# Shaping a minibinder for a DegV family protein

A protein surface that mixes oily side chains, charges and exposed backbone poses a chemical problem: a binder must displace water from it while compensating the polar groups it covers. Here that surface belongs to a DegV family protein from Bombilactobacillus, and the binder has 90 residues. Nothing here is measured; all structures and outcomes are predicted.

Target sequence: MKKVKILTDSSIQITPEEVERYQITIVPLNVEVGGKQYIDGETISREEFVEQMLHSDQVPKTSQPPLGRFVEAYDRLGQDGSPILAIIMTKSLSGTIDAAQQAAKMSQADVTVFDSEYTDSALGFQVIKAAEMAADGATIEQIIPELEKIRDHTTLYVAIPTLENIVKGGRLGKMAATLTTLLNINVVVQLKNYKLSVIKKGRGYKTIQHFVDEVMAEVLHDSQRLKGIGFSYVNDATMPKKLAQLVHEKVPKLQILTRVTSPVISTHTGKGAFAIIYYY

Starting binder: MKKLNGEEIIQLQMLEILVQLAAVDFDDDDDDEDDDNRLRKLILYFLLKAAVKNEFVDEDDVQFSLDGSDDEAERMIDVALALMLERLDQ

Predicted complex (target, then binder):
């Protein structure tokens, strides 16, 4: 029986080393920044995207991968008869999973599409687990229940120090200038059950700091059960690196990824935003 | 109402964050209650304009003015929120 091949989208938080080690195929989203079109991770890096976004008056755009990118990937991966497991960013943030599902019907390859219900490091936790199991000869039927367990035990918080990008995303043009007082609102949101929920809000960064202190107290208290944690950020690694160091001191054997997030996340969360994503 | 494409899905989710901010009182240590209420109305005005402009709701279904009464504003907010939440559940 051919081993399962793992495919995902470019919203994943994962290192190039892990991609190479596990032979993971990434189908990239399209991005537009600074008036130019790019392919996420192919013609623009995450760092370059953020730099251009922060220095542009125009709102960046992202779009799901073209249908043909998925079909080509499936046909290439499935040439040898290998089954393909496509683990894709939550449908609540993108139409990427719809494109993945349509492409599966168009390909001769044996494709199963799985909605991760998450993105970023939470998507990474599932993809890496699937890849490890596939390398050991697990079938898709054996892999999916393990992904569901990870999904059901995952927590994803995003700290957003300014509503600037959310306001700009409303595409009101110059009307957004009348809402400048919203730029000082700090929020923390949680992604759960396909919904983004505000769990903290306030006018000062102390709002985010108080929340971070609460979450980290819980994480460090329960650190023996911690199976994975990631700290993704848009442009400011100060808090993410501090938090990663606190976890590392408590659980030195746990690998912790602290890295710039993908354009699809940066576009909407904006300057200074970061995520705390973990599972037990 | 047209089917949401991928970009529209995340845009609506981000606007939903603003809806949630408007639906509950701000809990800031240094805030003036009157200033918080004015900010709440401003957020809701922006949300309604954004939702109409992005075709998430029909302009005829909602009407809102910053100069209107607080009761009228809250009714229009409730209508817009209900319409937006229906879109998110599809």
């Amino acid at each position: 029986m051919k081993k399962v091949k793992i495919l995902t989208d470019s919203s994943i938080q994962i290192t190039p080393e892990e991609v190479e080690r596990y032979q993971i195929t990434i189908v990239p989203l399209n991005v537009e920044v600074g008036g130019k079109q790019y392919i996420d991770g192919e013609t623009i890096s995450r760092e370059e995207f953020v730099e251009q976004m922060l220095h542009s008056d125009q709102v960046p755009k992202t779009s799901q991968p073209p249908l043909g990118r998925f079909v080509e990937a499936y046909d290439r991966l499935g040439q040898d008869g290998s089954p393909i497991l496509a683990i894709i960013m939550t449908k609540s943030l993108s139409g990427t999973i719809d494109a993945a599902q349509q492409a599966a019907k168009m390909s001769q390859a044996d494709v199963t599409v799985f909605d991760s219900e998450y993105t970023d490091s939470a998507l990474g936790f599932q993809v890496i687990k699937a890849a490890e199991m596939a390398a050991d000869g697990a079938t898709i039927e054996q892999i999916i229940p393990e992904l569901e367990k990870i999904r059901d035990h995952t927590t994803l918080y995003v700290a957003i120090p300014t509503l600037e990008n959310i306001v700009k995303g409303g595409r009101l043009g110059k009307m957004a200038a009348t809402l400048t007082t919203l730029l000082n609102i700090n929020v923390v949101v949680q992604l759960k059950n396909y919904k983004l929920s505000v769990i903290k809000k306030g006018r000062g960064y102390k709002t985010i700091q108080h929340f971070v202190d609460e979450v980290m107290a819980e994480v460090l208290h329960d650190s023996q059960r911690l199976k994975g944690i990631g700290f993704s950020y848009v442009n400011d690694a100060t808090m993410p690196k501090k938090l990663a160091q606190l976890v590392h001191e408590k659980v030195p054997k746990l690998q912790i990824l602290t890295r710039v997030t993908s354009p699809v996340i940066s576009t909407h969360t904006g300057k200074g935003a970061f995520a705390i994503i973990y599972y037990y | 109402m047209k089917k949401l494409n991928g970009e529209e899905i995340i845009q609506l989710q981000m606007l939903e964050i603003l809806v949630q901010l408007a639906a509950v009182d701000f809990d800031d240590d240094d805030d003036d209650e009157d200033d918080d209420n004015r900010l709440r109305k401003l957020i809701l005005y922006f949300l309604l304009k954004a939702a109409v402009k992005n075709e998430f709701v029909d302009e005829d279904d909602v009407q809102f003015s910053l100069d209107g009464s607080d009761d009228e504003a809250e009714r229009m907010i409730d209508v817009a929120l209900a319409l937006m939440l229906e879109r998110l559940d599809q």

Each variant makes one or more swaps in the baseline, the best binder so far, and is compared with it.

## 1. Position 39

Is swapping leucine 39 to tyrosine a gain, a loss or a wash? A predicted wash, so the baseline stays. This second-helix position gains an aromatic ring, but neither design can be placed reliably on the target, leaving no contacts to interpret.

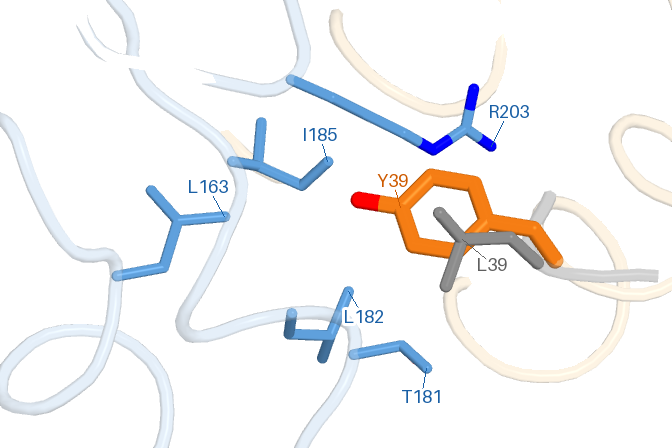
Leucine 39 to tyrosine, with the old side chain gray, the new one orange, and target residues including Leu182 and Ile185 blue. Only one of the repeated predictions is pictured each time, with dashes for its possible hydrogen bonds; the text goes by what most predictions agree on, which may be fewer bonds.

## 2. Position 16

Does glutamate 16 to tyrosine disrupt or promote association with the target? It is predicted to promote it greatly, and this variant becomes the baseline. The previously unsettled binder now takes a definite position, with Tyr16 of its first helix against target Lys195 and Leu196. A ring probably suits their hydrocarbon portions better than a carboxylate does.

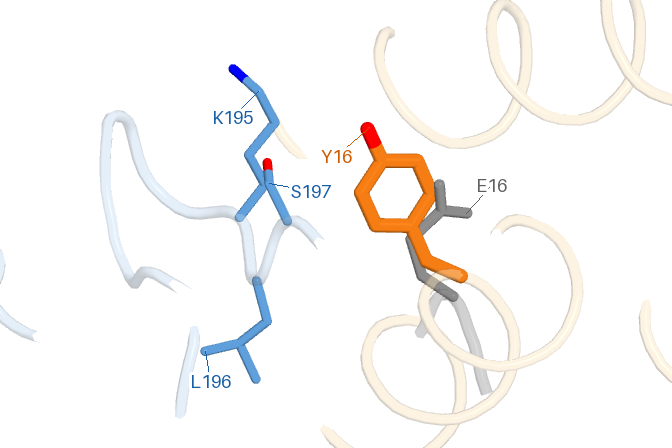
Glutamate 16 to tyrosine, beside target Lys195, Leu196 and Ser197.

## 3. Position 10

What would you expect isoleucine 10 to glutamine to do to binding? It is predicted to strengthen it, and the swap is kept. In the first helix, Ile10 rests against target Leu93 and His268. Gln10 still touches His268 and hydrogen-bonds to target Thr62 and the Leu93 backbone, suggesting that its amide satisfies polar groups isoleucine cannot.

Elsewhere, binder Leu21 and Val24 gain backbone hydrogen bonds to target Lys201, while some contacts disappear, including that of binder Tyr16 with target Leu196.

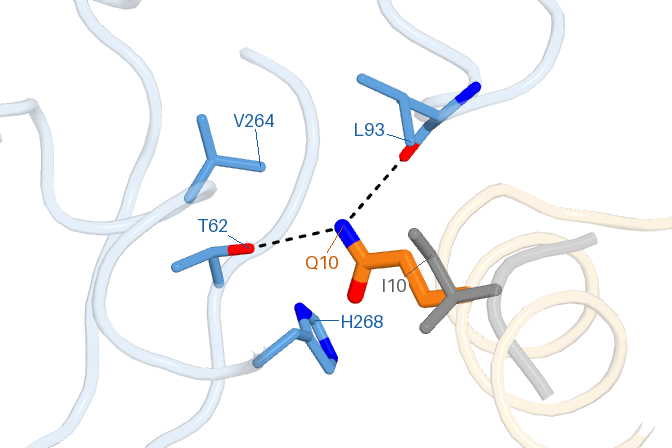
Isoleucine 10 to glutamine, among target Thr62, Leu93, Val264 and His268.

## 4. Position 17

What does isoleucine 17 to glutamate do to the interaction? It loosens the modelled interaction sharply and is dropped. Ile17, on the first helix, lies against target Ile166 and Leu196; with glutamate, no dependable arrangement emerges. Burying a charge between those oily side chains is the likely cost.

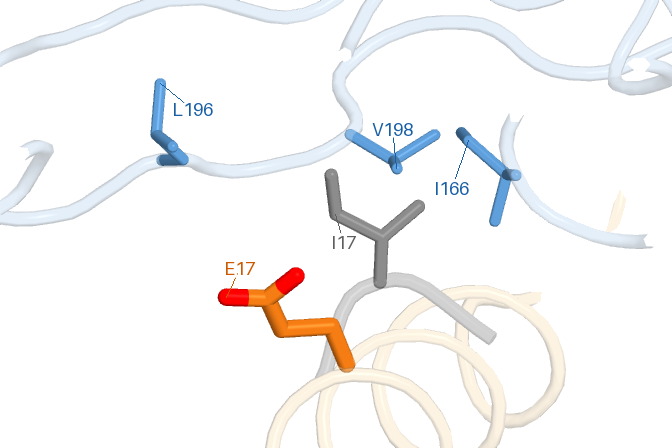
Isoleucine 17 to glutamate, near target Ile166, Leu196 and Val198.

## 5. Positions 14, 17 and 28

Should the combination of methionine 14 to leucine, isoleucine 17 to arginine and aspartate 28 to tryptophan be adopted or avoided? Avoided: predicted binding drops steeply, and the baseline stands.

Before the swaps, first-helix Met14 touches target Ile166, Gly169 and His268, Ile17 occupies its hydrophobic patch, and loop residue Asp28 meets target Lys206. Afterward, the binder's placement is uncertain. Another charge at 17 is a plausible cause, though the three effects cannot be separated.

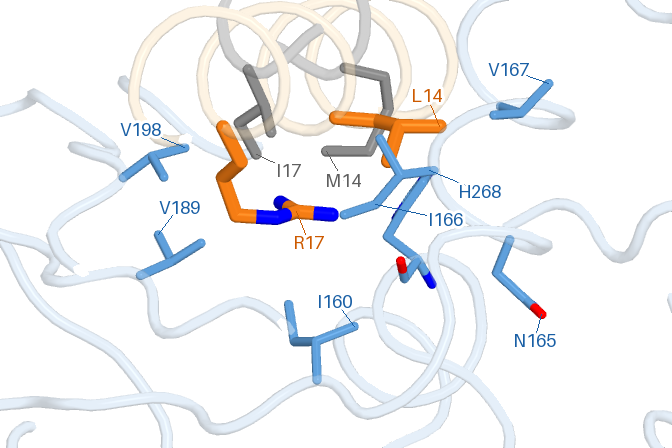
Methionine 14 to leucine and isoleucine 17 to arginine, overlaid on the baseline's pose near target Ile166, Val198 and His268.

## 6. Positions 42, 47 and 89

How would leucine 42 to phenylalanine, leucine 47 to glutamate and aspartate 89 to glutamate change the interaction? Together they are predicted to weaken it greatly, so the variant is set aside.

In the baseline's second helix, Leu42 contacts target Thr178 and Leu47 contacts target Leu172, while third-helix Asp89 grazes target Lys91. The variant has no reliable fit. A charge facing Leu172 may be responsible, but that swap is not tested alone.

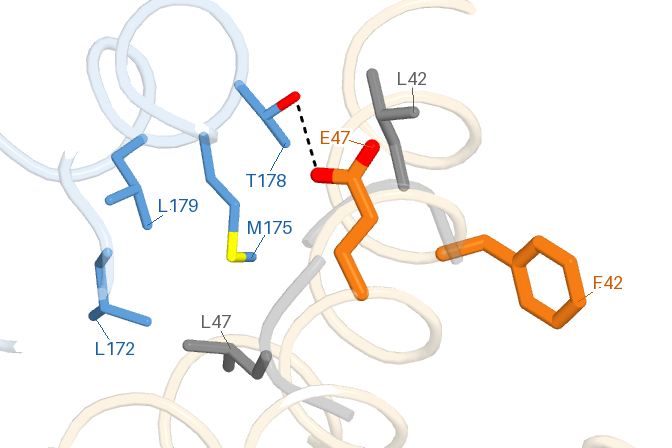
Leucine 47 to glutamate and leucine 42 to phenylalanine, with target Leu172, Met175, Thr178 and Leu179.

## 7. Position 7

A quick check on glutamate 7 to aspartate: gain, loss or wash? The prediction is a wash, and the baseline keeps glutamate. Either acid forms a salt bridge from the first helix to target Arg171, so charge seems to matter more than reach. Binder Asp28 loses contact with target Lys206 at no evident cost.

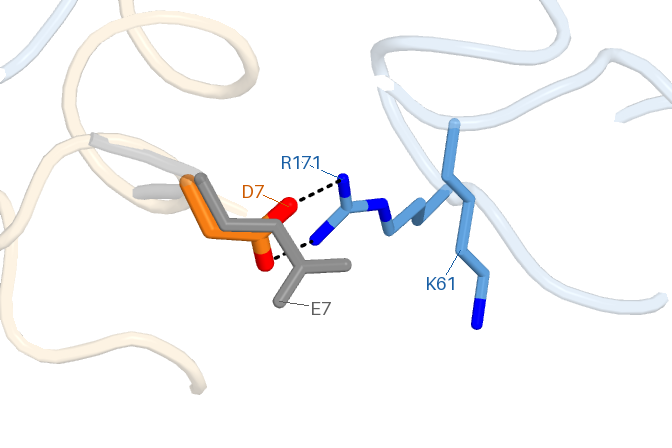
Glutamate 7 to aspartate, near target Lys61 and Arg171.

## 8. Position 24

Does valine 24 to threonine disrupt or promote association? Neither: computed association is about the same, and valine stays. Both loop residues lean on target Lys201, perhaps because their branched shapes are similar. The backbone hydrogen bonds from binder positions 21 and 24 to that lysine disappear, but new contacts, including a hydrogen bond from binder Asp89 to target Lys91, may compensate.

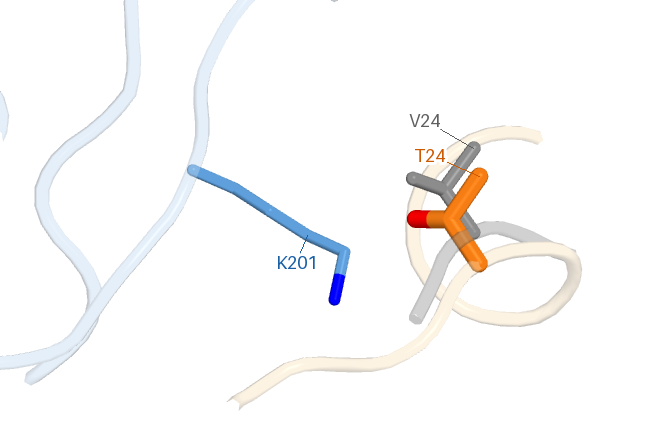
Valine 24 to threonine, beside target Lys201.

## 9. Position 42

What, if anything, would you expect leucine 42 to threonine to do to binding? Next to nothing is predicted, so the baseline is unchanged. Leucine sits against target Thr178, whereas the smaller threonine only brushes it. That particular contact apparently contributes little.

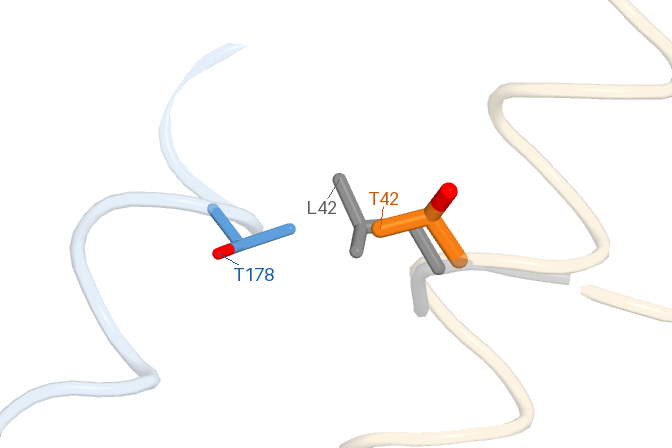
Leucine 42 to threonine, beside target Thr178.

## 10. Position 26

What does phenylalanine 26 to glutamine do to the interaction? Nothing notable; the modelled interaction holds, and the baseline remains. Phe26 reaches from a loop to target Ile185 and Lys201, while Gln26 finds no lasting partner. Gains elsewhere, such as a hydrogen bond from binder Gln10 to target His268, may offset the missing ring.

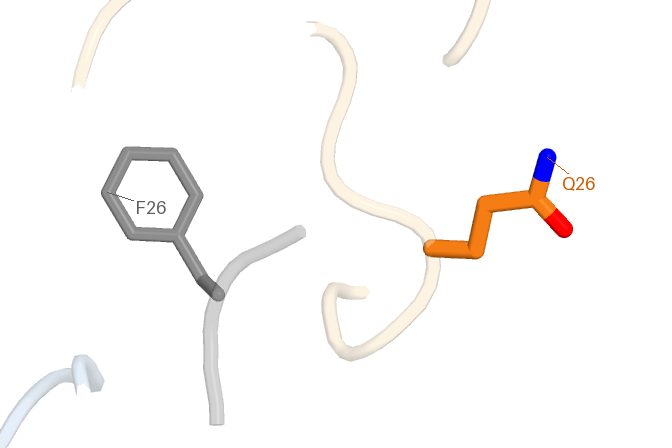
Phenylalanine 26 to glutamine, with the old binder overlaid on the new pose and no target residue close enough to draw.

## 11. Positions 3, 21 and 27

Should the combination of lysine 3 to arginine, leucine 21 to glutamate and aspartate 27 to isoleucine be adopted or avoided? Avoided: computed binding falls far below the baseline, which stays.

In the baseline's loops, Lys3 forms a salt bridge with target Asp98, and Asp27 skims target Lys201 and Thr207. First-helix Leu21 nestles against target Leu163, Val198 and Lys201. The variant cannot be positioned with confidence. Charging the largely oily contact at 21 is a reasonable suspect, although the other swaps may contribute.

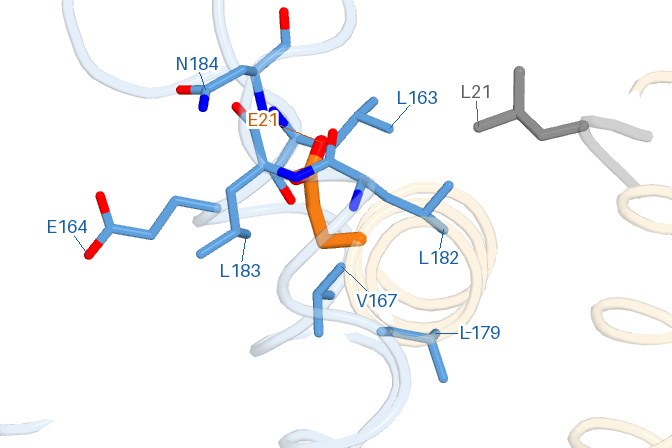
Leucine 21 to glutamate, overlaid on the baseline's pose near target Leu163, Val167 and Leu182.

## 12. Position 11

How would glutamine 11 to leucine change the interaction? It is expected to weaken it, so glutamine stays. From the first helix, Gln11 hydrogen-bonds to the backbone of target Gly170 and touches both Gly170 and Arg171. Leucine retains only the packing against Gly170, and binder Leu15 and Leu18 also lose contacts. The amide probably helps seat this stretch of helix.

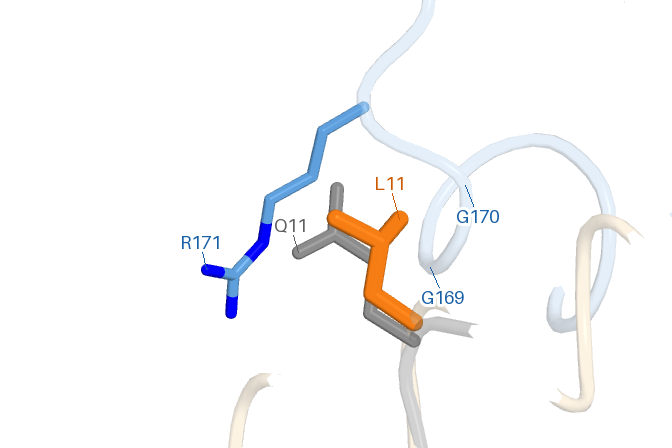
Glutamine 11 to leucine, alongside target Gly169, Gly170 and Arg171.

## 13. Position 20

Is glutamine 20 to valine a gain, a loss or a wash? A large predicted loss, and the swap is dropped. First-helix Gln20 lies along target Ser197 and Val198, hydrogen-bonding to the backbone of Leu196 and Val198. With valine, the binder has no settled placement, plausibly because a short hydrocarbon cannot pair with that strand as an amide can.

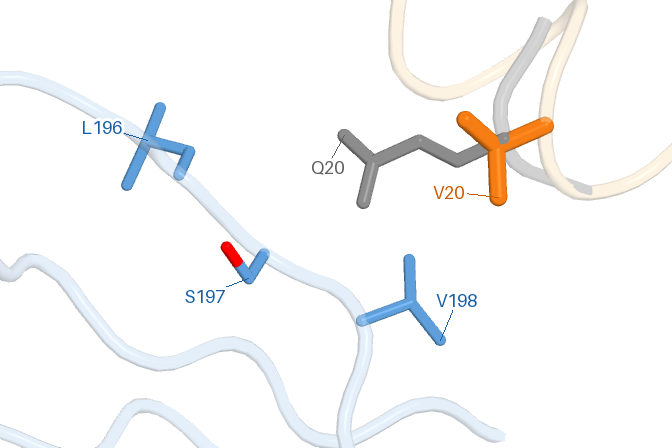
Glutamine 20 to valine, beside target Leu196, Ser197 and Val198.

## 14. Positions 21, 35 and 42

Do leucine 21 to isoleucine, aspartate 35 to glutamate and leucine 42 to phenylalanine disrupt or promote association? They are predicted to promote it, and all three enter the baseline.

Ile21 keeps leucine's partners and adds target Val187. In the second helix, Glu35 just reaches target Arg203, where aspartate has no consistent contact, and Phe42 meets target Leu179 instead of Thr178. Better hydrophobic fit may explain the gain, but no single swap can claim it. Phe42 also appears in variant 6, which suggests that it is not the sole cause of that loss.

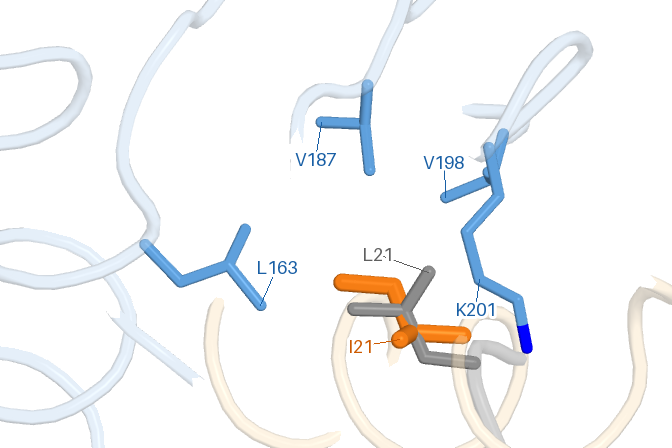
Leucine 21 to isoleucine, among target Leu163, Val187, Val198 and Lys201.

## What this target wants

Variant 14 is the best design overall, with a confidently modelled interface and far better predicted binding than the start. It carries Gln10, Tyr16, Ile21, Glu35 and Phe42.

Final binder: MKKLNGEEIQQLQMLYILVQIAAVDFDDDDDDEDEDNRLRKFILYFLLKAAVKNEFVDEDDVQFSLDGSDDEAERMIDVALALMLERLDQ

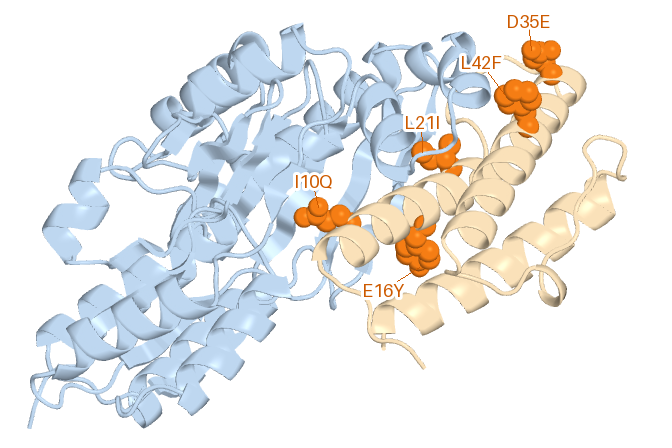
The final complex, with the target pale blue, the binder pale orange, and side chains that differ from the start as orange spheres.

The predictions favor an interface carried by the binder's first helix. Hydrophobic side chains at 14, 17, 18 and 21 cover the patch around target Ile166, Leu196 and Val198, while glutamines at 10, 11 and 20 hydrogen-bond to target backbone. Tyrosine is strongly favored over glutamate at binder position 16, although it has no steady contact in the final model, so contacts do not fully explain its benefit.

The binder's second helix adds hydrophobic contacts through 39, 42, 43 and 46, and its Lys3, Asp27 and Asp36 form salt bridges. Binder positions 7, 24, 26 and 42 tolerate the single swaps tried. The predictions argue against replacing the amides at 10, 11 or 20 with hydrocarbon, and against putting charge into oily contacts, most clearly at 17 and more tentatively at 21 and 47.